# Varying a nanobody against an RNase III domain

The target was the RNase III domain of ribonuclease 3 from Leuconostoc mesenteroides subsp. mesenteroides: KSYILKKFNISFNDESLLTEALTQRNYLNEHPDEKGRDYQRLEFLGDSVMQMIVAEYLFKRYPDWHEGQLTEMRIAMVQTRSFAHFSRMVHLNEGIRLGKGEEMSGARDRDSLLEDIWEAFIGALYLDQG

The starting binder was a nanobody (VHH): EVQLVESGGGVVQPGGSLRLSCAASGFTFRVYLMYWYRQAAGIERELIASISRSGGTDYVDSVKGRFTISRDNSENTMYLQMNSLRAEDTGLYYCTAIRPSDDFIDPFIDEYWGQGTLVTVSS

Computed backbone of the complex, before any changes:
Amino acid sequence: KSYILKKFNISFNDESLLTEALTQRNYLNEHPDEKGRDYQRLEFLGDSVMQMIVAEYLFKRYPDWHEGQLTEMRIAMVQTRSFAHFSRMVHLNEGIRLGKGEEMSGARDRDSLLEDIWEAFIGALYLDQG
Amino acid sequence: EVQLVESGGGVVQPGGSLRLSCAASGFTFRVYLMYWYRQAAGIERELIASISRSGGTDYVDSVKGRFTISRDNSENTMYLQMNSLRAEDTGLYYCTAIRPSDDFIDPFIDEYWGQGTLVTVSS
């Protein structure tokens, strides 16, 4: 599969948002002198942004579906593992700042983490560029 | 190989009943949302009924109270019970299976269609 990141030319005006989106809580616990936040608040925001993006896609793609059908598919799409795949395609997994224990346990390739990181990335991108 | 095979169509008089089946193979049936569409001659296909993975149903107004969609995940089969049939129900009936794609790139949604089963309502 081709890498999509280069096609989109994604860059941040405020790179501290990207750093925050890529920072796990245990990394900060291991680096107490470093100021900053973990990705969780950005993940919260990014979840809403992703739901809006998916809802708009479905609204346009299935103009004859009723609201209930659209809602059920939106829920199914947001629960899918595809966000982990997106993280890998744009190389977000390579930039995650992990605690040592999580690194040794393989968290950098764990789908559940990469799904969270995708949403945090989307939240950060939304704040940076609107 | 993914297949959806509709059956149960036929000729019926107004007021009669038919039960359509959509047999699925080649995929994990229980994770798909399932739909019935119909197409009358010279008209675009229209969605008429849907059933979610958990069994929630929805219908267009023209069939509410007359048609009942159901699914049996153990038999990998969706059904459409059609009662009180009218001449305007005549058409080719398709089942579809739709789910979010596992693969981001192409497309976001996996969508499969059957070949259709013909329902004719005539006196």
């Amino acid at each position: 599969k081709s890498y999509i990141l280069k096609k989109f030319n994604i860059s941040f005006n405020d790179e501290s948002l990207l750093t925050e989106a890529l920072t796990q809580r245990n990394y900060l616990n291991e680096h107490p002198d470093e100021k900053g936040r973990d990705y969780q608040r950005l993940e919260f925001l990014g979840d809403s942004v992703m739901q809006m993006i998916v809802a708009e896609y479905l609204f346009k793609r299935y103009p004859d579906w009723h609201e209930g059908q659209l809602t059920e598919m939106r829920i199914a799409m947001v629960q899918t593992r595809s966000f982990a795949h997106f993280s890998r395609m744009v190389h977000l997994n390579e930039g995650i700042r992990l605690g040592k224990g999580e690194e040794m346990s393989g968290a950098r390739d764990r789908d559940s983490l990469l799904e969270d990181i995708w949403e945090a990335f989307i939240g950060a991108l939304y704040l940076d560029q609107g | 190989e993914v297949q959806l095979v509709e059956s149960g169509g036929g000729v019926v008089q107004p007021g009669g009943s038919l039960r359509l089946s959509c047999a699925a193979s080649g995929f994990t049936f229980r994770v798909y949302l399932m739909y019935w569409y119909r197409q009358a001659a010279g008209i675009e296909r229209e969605l008429i009924a849907s059933i979610s993975r958990s069994g929630g149903t929805d219908y267009v107004d023209s069939v509410k109270g007359r048609f009942t969609i159901s699914r049996d995940n153990s038999e990998n089969t969706m059904y459409l019970q059609m009662n009180s049939l009218r001449a305007e129900d005549t058409g080719l009936y398709y089942c579809t299976a739709i789910r979010p794609s596992d693969d981001f790139i192409d497309p976001f949604i996996d969508e499969y269609w059957g070949q259709g089963t013909l329902v004719t309502v005539s006196s």

The target site was largely helical, mixing aromatic and nonpolar residues (Tyr57, Tyr62, Trp65, Met73, Ala76, Met77, Phe86) with polar and charged ones (Arg61, His66, Gln69, Glu72, His85). Numbering here is sequential along each chain and follows no antibody scheme. All structures and outcomes were computed rather than measured, so real binding may differ.

## P100Y

P100Y, in CDR3, was expected to leave affinity as poor as at the start. Neither proline nor tyrosine gave a reliable placement on the target, and the starting sequence remained the working design.

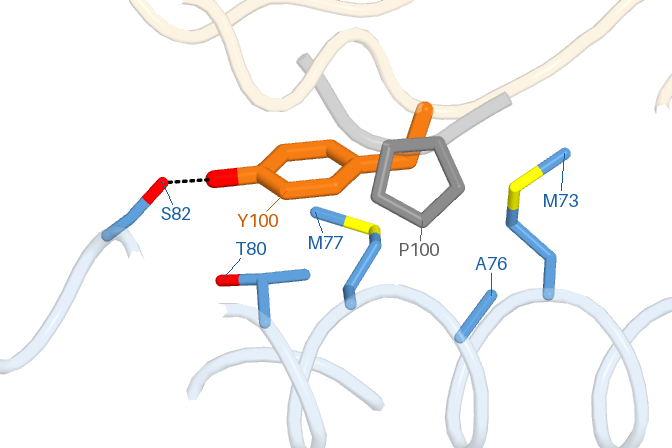
P100Y is shown near target Met73, Ala76 and Met77, with the old side chain gray, the new one orange and target residues blue. Here and below, any dashes link polar atoms that lie close in one sampled model; the text goes by what most predictions agree on, which may be fewer bonds.

## Y35M + P100Y + D103E

Y35M + P100Y + D103E brought no expected gain in affinity. Adding a flexible methionine in CDR1 and a longer acid in CDR3 to the tyrosine change still left the binding mode unresolved.

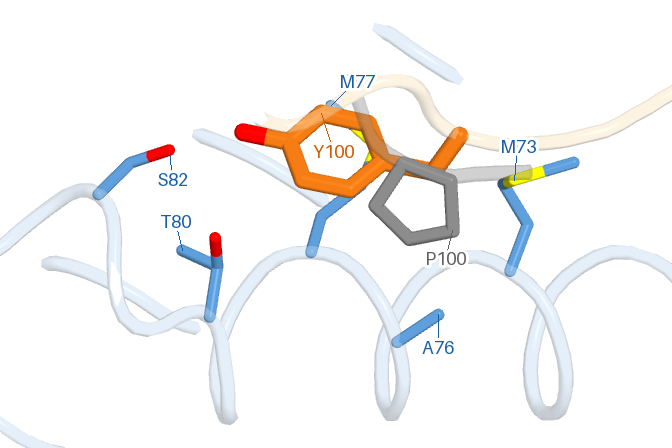
P100Y is shown with target Met73, Met77 and Thr80.

## F104M

With F104M, predicted affinity stayed equally poor. Trading this CDR3 ring for a flexible nonpolar chain did not settle the binder on the target.

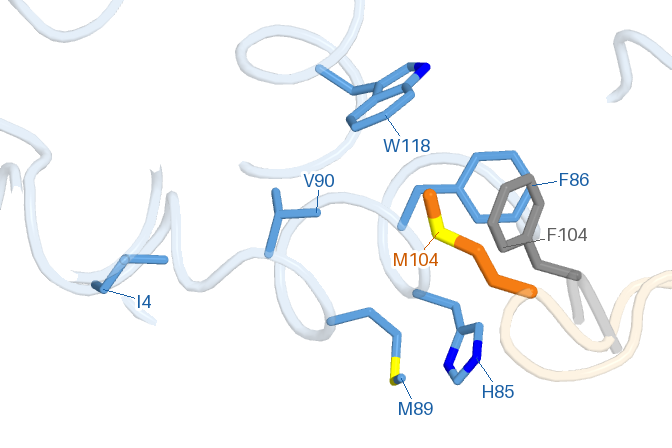
F104M is shown with target His85, Phe86 and Met89.

## F104L

F104L likewise made no difference to expected affinity. Branched leucine yielded no dependable contacts to interpret, so the starting sequence was retained.

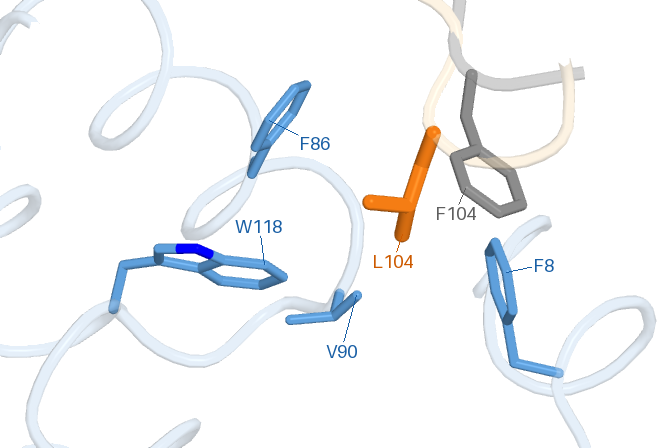
F104L is shown near target Phe86 and Trp118, with the old binder overlaid on the new pose.

## L33F

L33F, in CDR1, was expected to enhance affinity greatly. The binder now took a defined position, with its Phe33 against target Glu72, Met73 and Ala76. A broad, rigid ring probably covered this helical patch better than leucine could. This variant became the working design.

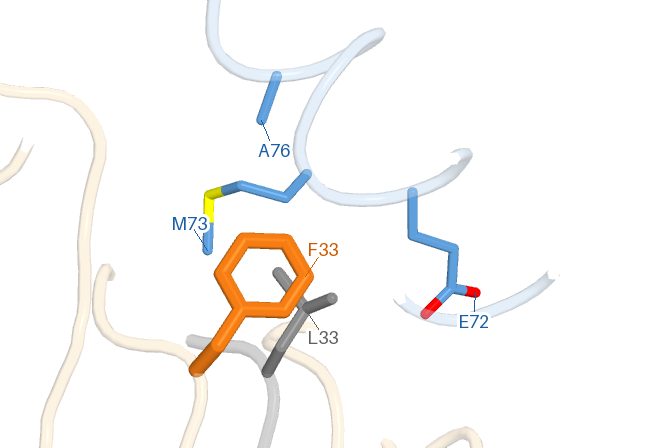
L33F is shown with target Glu72, Met73 and Ala76.

## Y35M + S52Y + I98W

Y35M + S52Y + I98W left expected affinity about the same and was not kept. Binder Met35 retained target Trp65 and reached Gln69. In CDR2, where serine had only grazed target Glu72, Tyr52 lay against Gly68, Gln69 and Glu72 and hydrogen-bonded to the Gln69 backbone.

However, CDR3 Trp98 lost isoleucine's contact with target Met73, and the framework lost hydrogen bonds to target Asp64 and Trp65. Gains and losses may have cancelled.

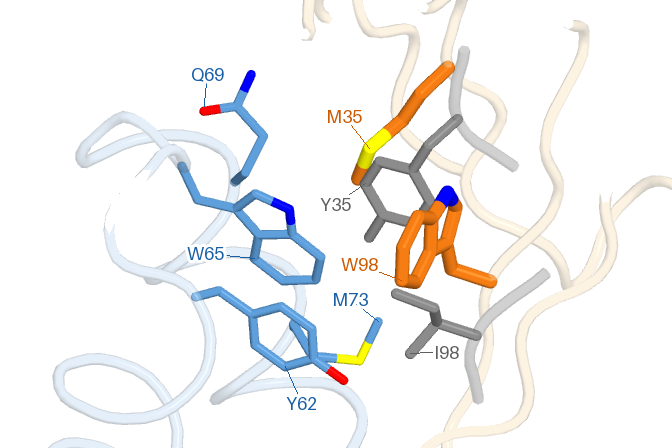
I98W and Y35M are shown with target Tyr62, Trp65, Gln69 and Met73.

## Y35M + S50N + P100Y

Y35M + S50N + P100Y was expected to reduce affinity sharply and was discarded. Binder Tyr35 had rested on target Trp65, binder Ser50 had hydrogen-bonded to target Gln69, and binder Pro100 had nestled against target Met73, Ala76 and Met77. No credible placement survived, though the loss could not be assigned to one change.

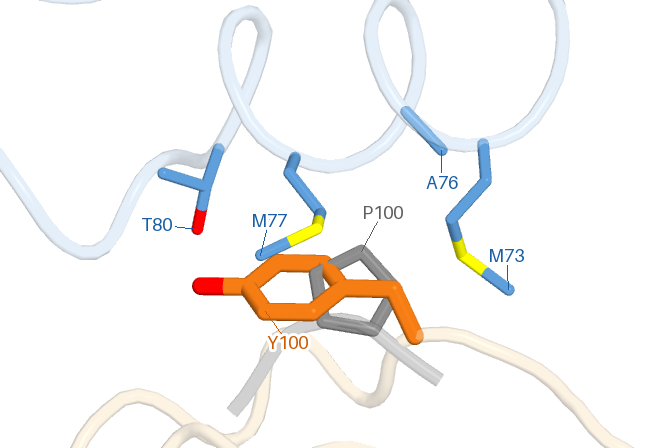
P100Y is shown with target Met73, Ala76 and Met77.

## S52T + D58R + I109L

Together, S52T + D58R + I109L were expected to enhance affinity, and all were carried forward. In CDR2, Thr52 met target Glu72 more fully than serine had. Binder Arg58 gave up aspartate's hydrogen bond to target His66, lay along Gly68 and Gln69, and formed a salt bridge with Glu72.

In CDR3, Leu109 kept target Tyr57, Met73 and Met77 and added Tyr62. Closer nonpolar fit or charge pairing could have contributed, but this variant did not separate them.

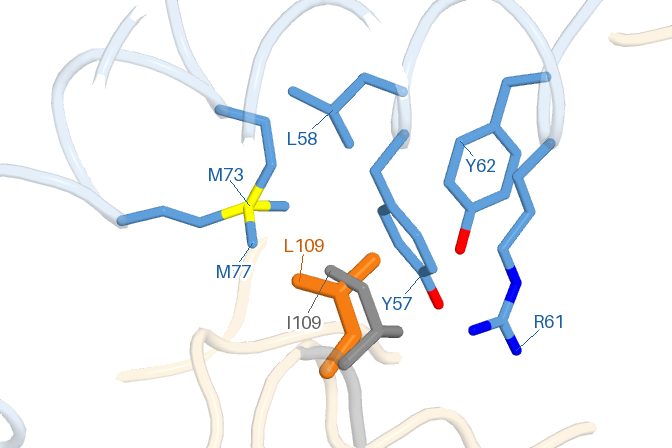
I109L is shown with target Tyr57, Tyr62, Met73 and Met77.

## R58S

R58S had little effect on predicted affinity. Serine exchanged the salt bridge with target Glu72 for a hydrogen bond to His66, while still touching Gln69. The bridge therefore seemed dispensable, although the working design kept Arg58.

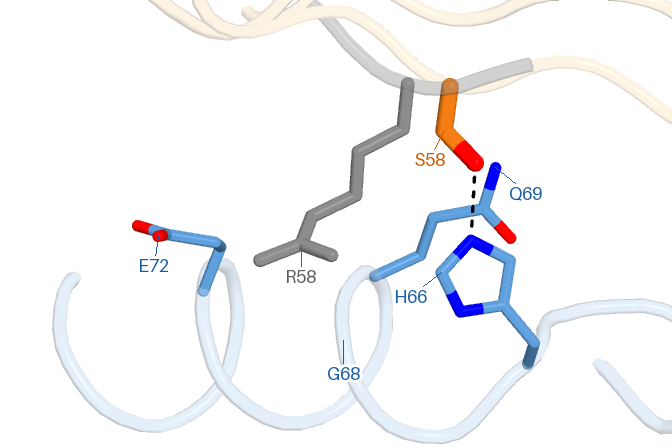
R58S is shown with target His66, Gln69 and Glu72.

## T52R

T52R was expected to reduce affinity, so threonine stayed. Arginine touched target Glu72 without forming a salt bridge, and binder Phe33 lost its contact with that glutamate. The long side chain may have disturbed neighboring packing: opposite charges nearby do not guarantee a pair.

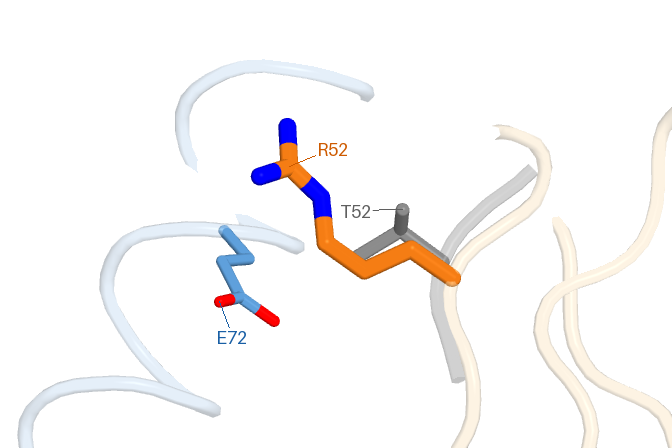
T52R is shown with target Glu72.

## P107D

P107D, in CDR3, was expected to enhance affinity slightly and joined the working design. Proline had leaned on target Phe86, whereas aspartate hydrogen-bonded to target Tyr57 and formed a salt bridge with Arg61. Elsewhere, the loop lost a hydrogen bond to target Ser82 and contact with Met89, perhaps limiting the benefit.

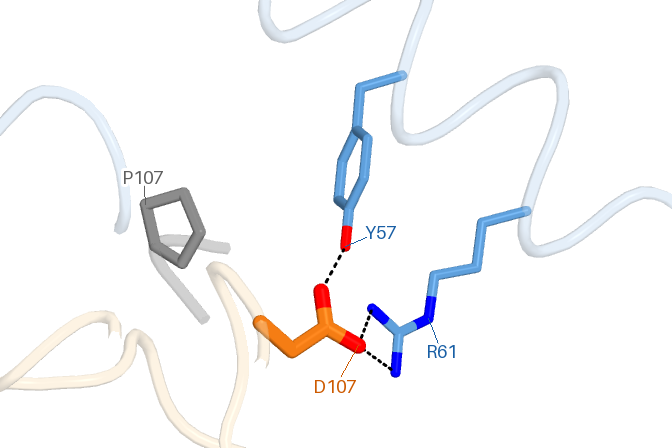
P107D is shown near target Tyr57 and Arg61, with the old binder overlaid on the new pose.

## S50T

A large reduction in affinity was expected from S50T, which was rejected. Both residues hydrogen-bonded to target Gln69, but framework Tyr37 lost its hydrogen bond to target Trp65, and framework Leu47 parted from target Trp65 and Gln69. The extra methyl group may have crowded this tight junction.

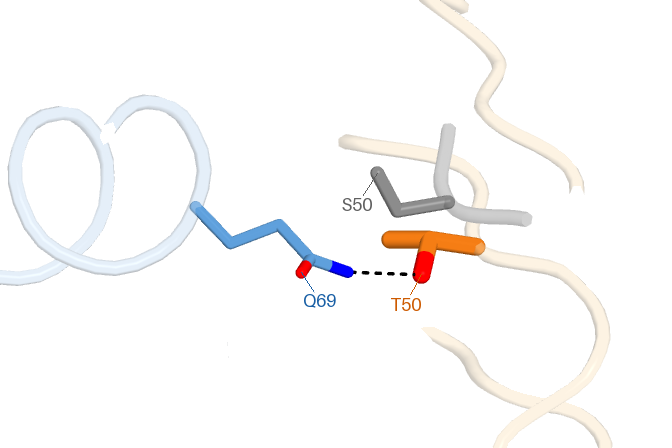
S50T is shown with target Gln69.

## F33Y + P100Y + F104Y

F33Y + P100Y + F104Y was expected to reduce affinity severely and was dropped. Binder Phe33 and Pro100 had shared the patch around target Met73, while binder Phe104 had met target Ser82, His85 and Phe86. The variant could not be placed reliably. Added hydroxyls and bulk may have suited the nonpolar surfaces poorly.

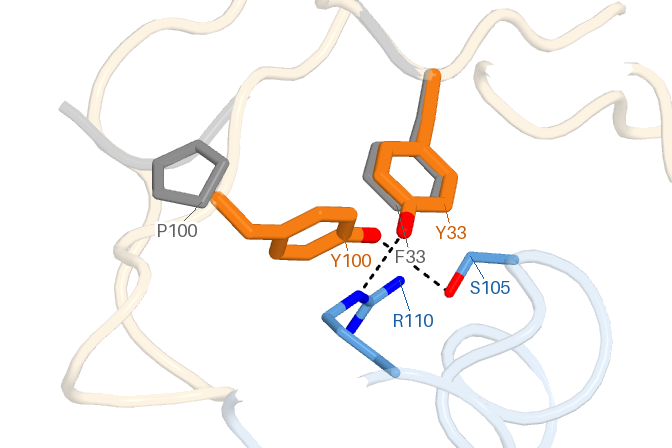
F33Y and P100Y are shown near target Ser105 and Arg110, with the old binder overlaid on the new pose.

## F33M + Y35W + D102Y

Predicted affinity fell steeply with F33M + Y35W + D102Y, which was set aside. Binder Trp35 added target Gln69, and CDR3 Tyr102 hydrogen-bonded to target Thr80, where aspartate had only brushed Arg81 and His85. Yet binder Met33 missed target Ala76, and binder Arg58 lost packing against target Gln69 and Glu72. Looser central packing plausibly outweighed the additions.

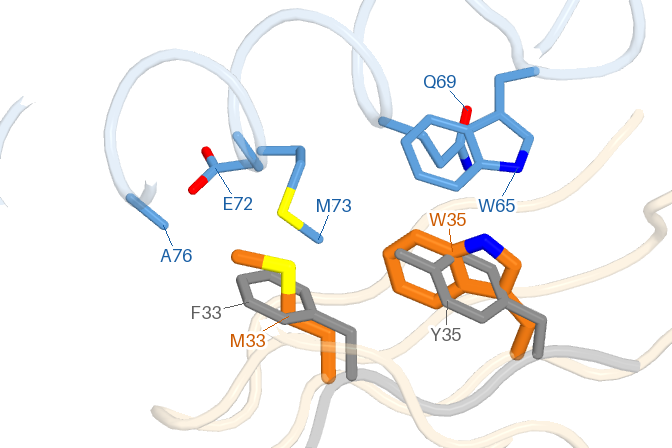
F33M and Y35W are shown with target Trp65, Gln69, Met73 and Ala76.

## D107N

D107N was expected to leave affinity essentially unchanged, and aspartate was retained. The neutral amide lost the links to target Tyr57 and Arg61, while the CDR3 backbone gained hydrogen bonds to target Ser82. The loop apparently had a comparable alternative arrangement.

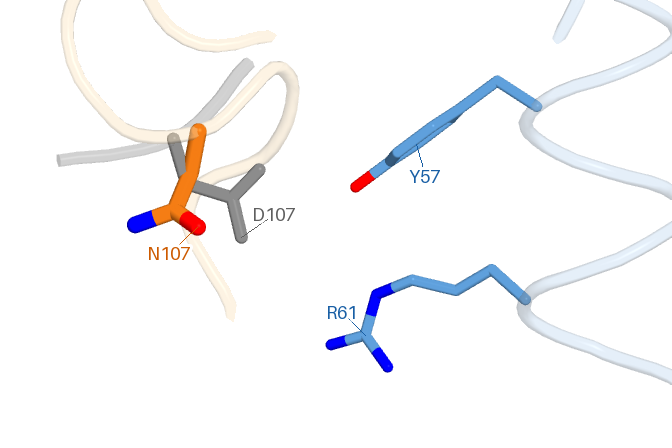
D107N is shown with target Tyr57 and Arg61.

## R58N + I98V + F104T

R58N + I98V + F104T was expected to reduce affinity and was not adopted. Binder Asn58 touched target His66 and Gln69 but lacked the Glu72 salt bridge. Binder Val98 kept target Met73 but lost Tyr62 and Trp65, and binder Thr104 found no lasting partner. Shrinking these side chains together probably sacrificed too much contact.

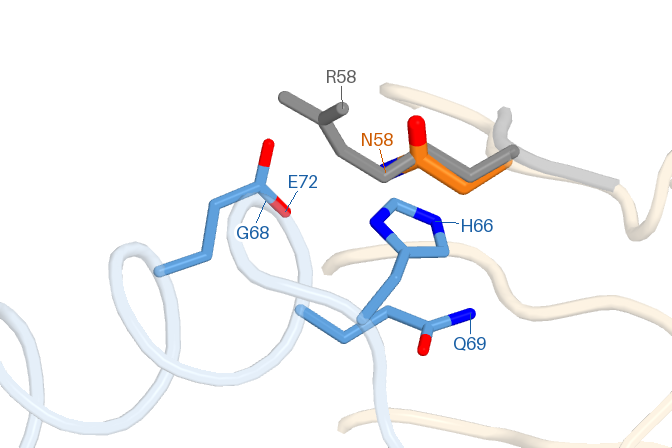
R58N is shown with target His66, Gln69 and Glu72.

## D103W

Reduced affinity was also expected for D103W, so this CDR3 aspartate stayed. It had only skimmed target His85, and tryptophan made no persistent contact. The contacts did not explain the decline.

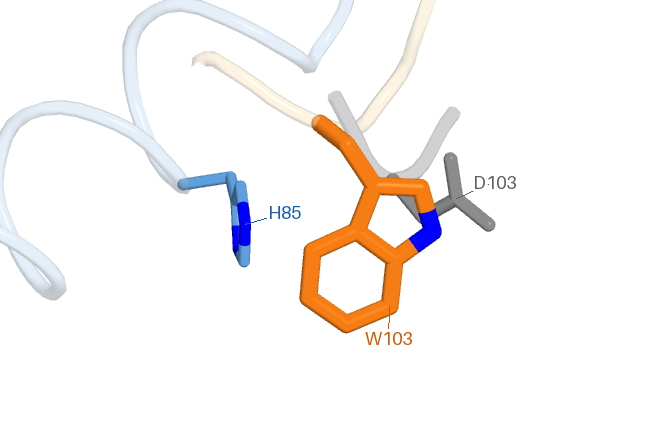
D103W is shown with target His85.

## F104N

F104N scarcely altered expected affinity and was not kept. Asparagine replaced the ring's packing against target Ser82, His85 and Phe86 with glancing contacts. Binder Asp103 and Ile105 picked up target His85 and Phe86, respectively, which may have compensated.

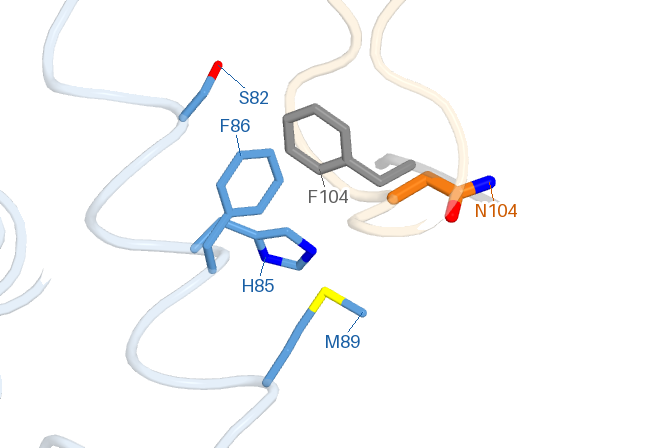
F104N is shown with target Ser82, His85 and Phe86.

## T52K + F104K + L109D

T52K + F104K + L109D was expected to reduce affinity drastically and was rejected. The binder no longer had a trustworthy placement. Its Leu109 had sat among target Tyr57, Arg61, Tyr62, Met73 and Met77, where burying a carboxylate could be costly. The lysines, replacing residues that met target Glu72 and Phe86, may also have contributed.

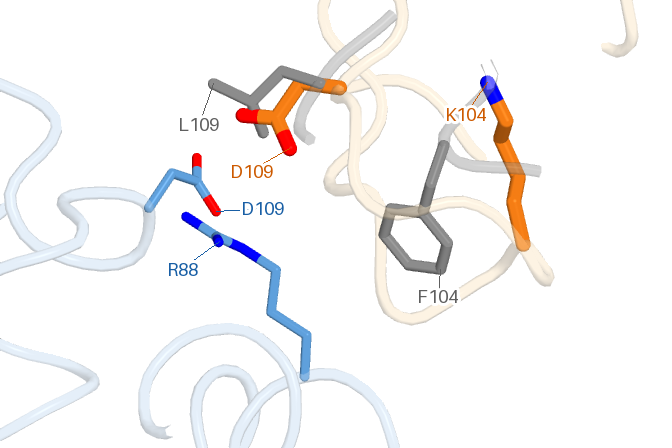
L109D and F104K are shown near target Arg88 and target Asp109, with the old binder overlaid on the new pose.

## The resulting design

The best design carried L33F + S52T + D58R + P107D + I109L: EVQLVESGGGVVQPGGSLRLSCAASGFTFRVYFMYWYRQAAGIERELIASITRSGGTRYVDSVKGRFTISRDNSENTMYLQMNSLRAEDTGLYYCTAIRPSDDFIDDFLDEYWGQGTLVTVSS

These changes were expected to enhance affinity greatly over the start, although the modelled interface was only moderately certain.

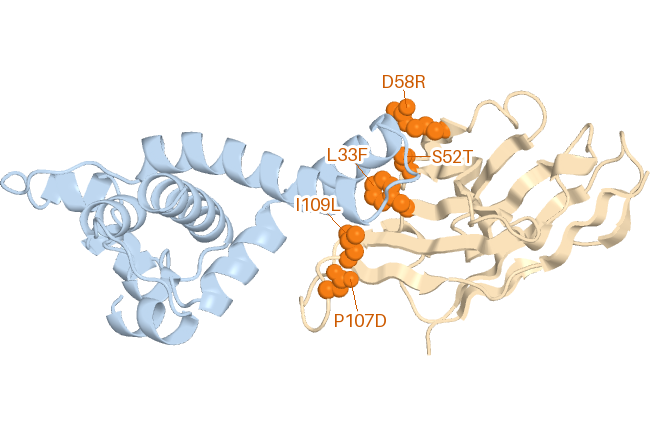
The whole complex is shown with the target pale blue, the binder pale orange and side chains that differ from the start as orange spheres.

## What this target wants from a binder

The predictions favored close nonpolar packing around target Met73. Phenylalanine at binder position 33 had the clearest support, accompanied by binder Ile98, Pro100 and Leu109, whose individual contributions were less certain. They also favored a small serine at binder position 50 beside target Gln69, with binder Tyr35, Tyr37 and Leu47 gathered around target Trp65. At binder position 52, threonine was preferred to arginine.

Charge pairing seemed more optional. Binder Arg58 and Asp107 complemented target Glu72 and Arg61, yet serine and asparagine, respectively, did about as well. Binder position 104 likewise accepted asparagine.

The predictions argued against threonine at binder position 50, tryptophan at 103, and combinations that replaced Phe33, put tyrosine at 100, shortened Ile98 or placed a charge at 109. New contacts tended to bring no predicted benefit when they came at the expense of those around target Trp65 and Met73.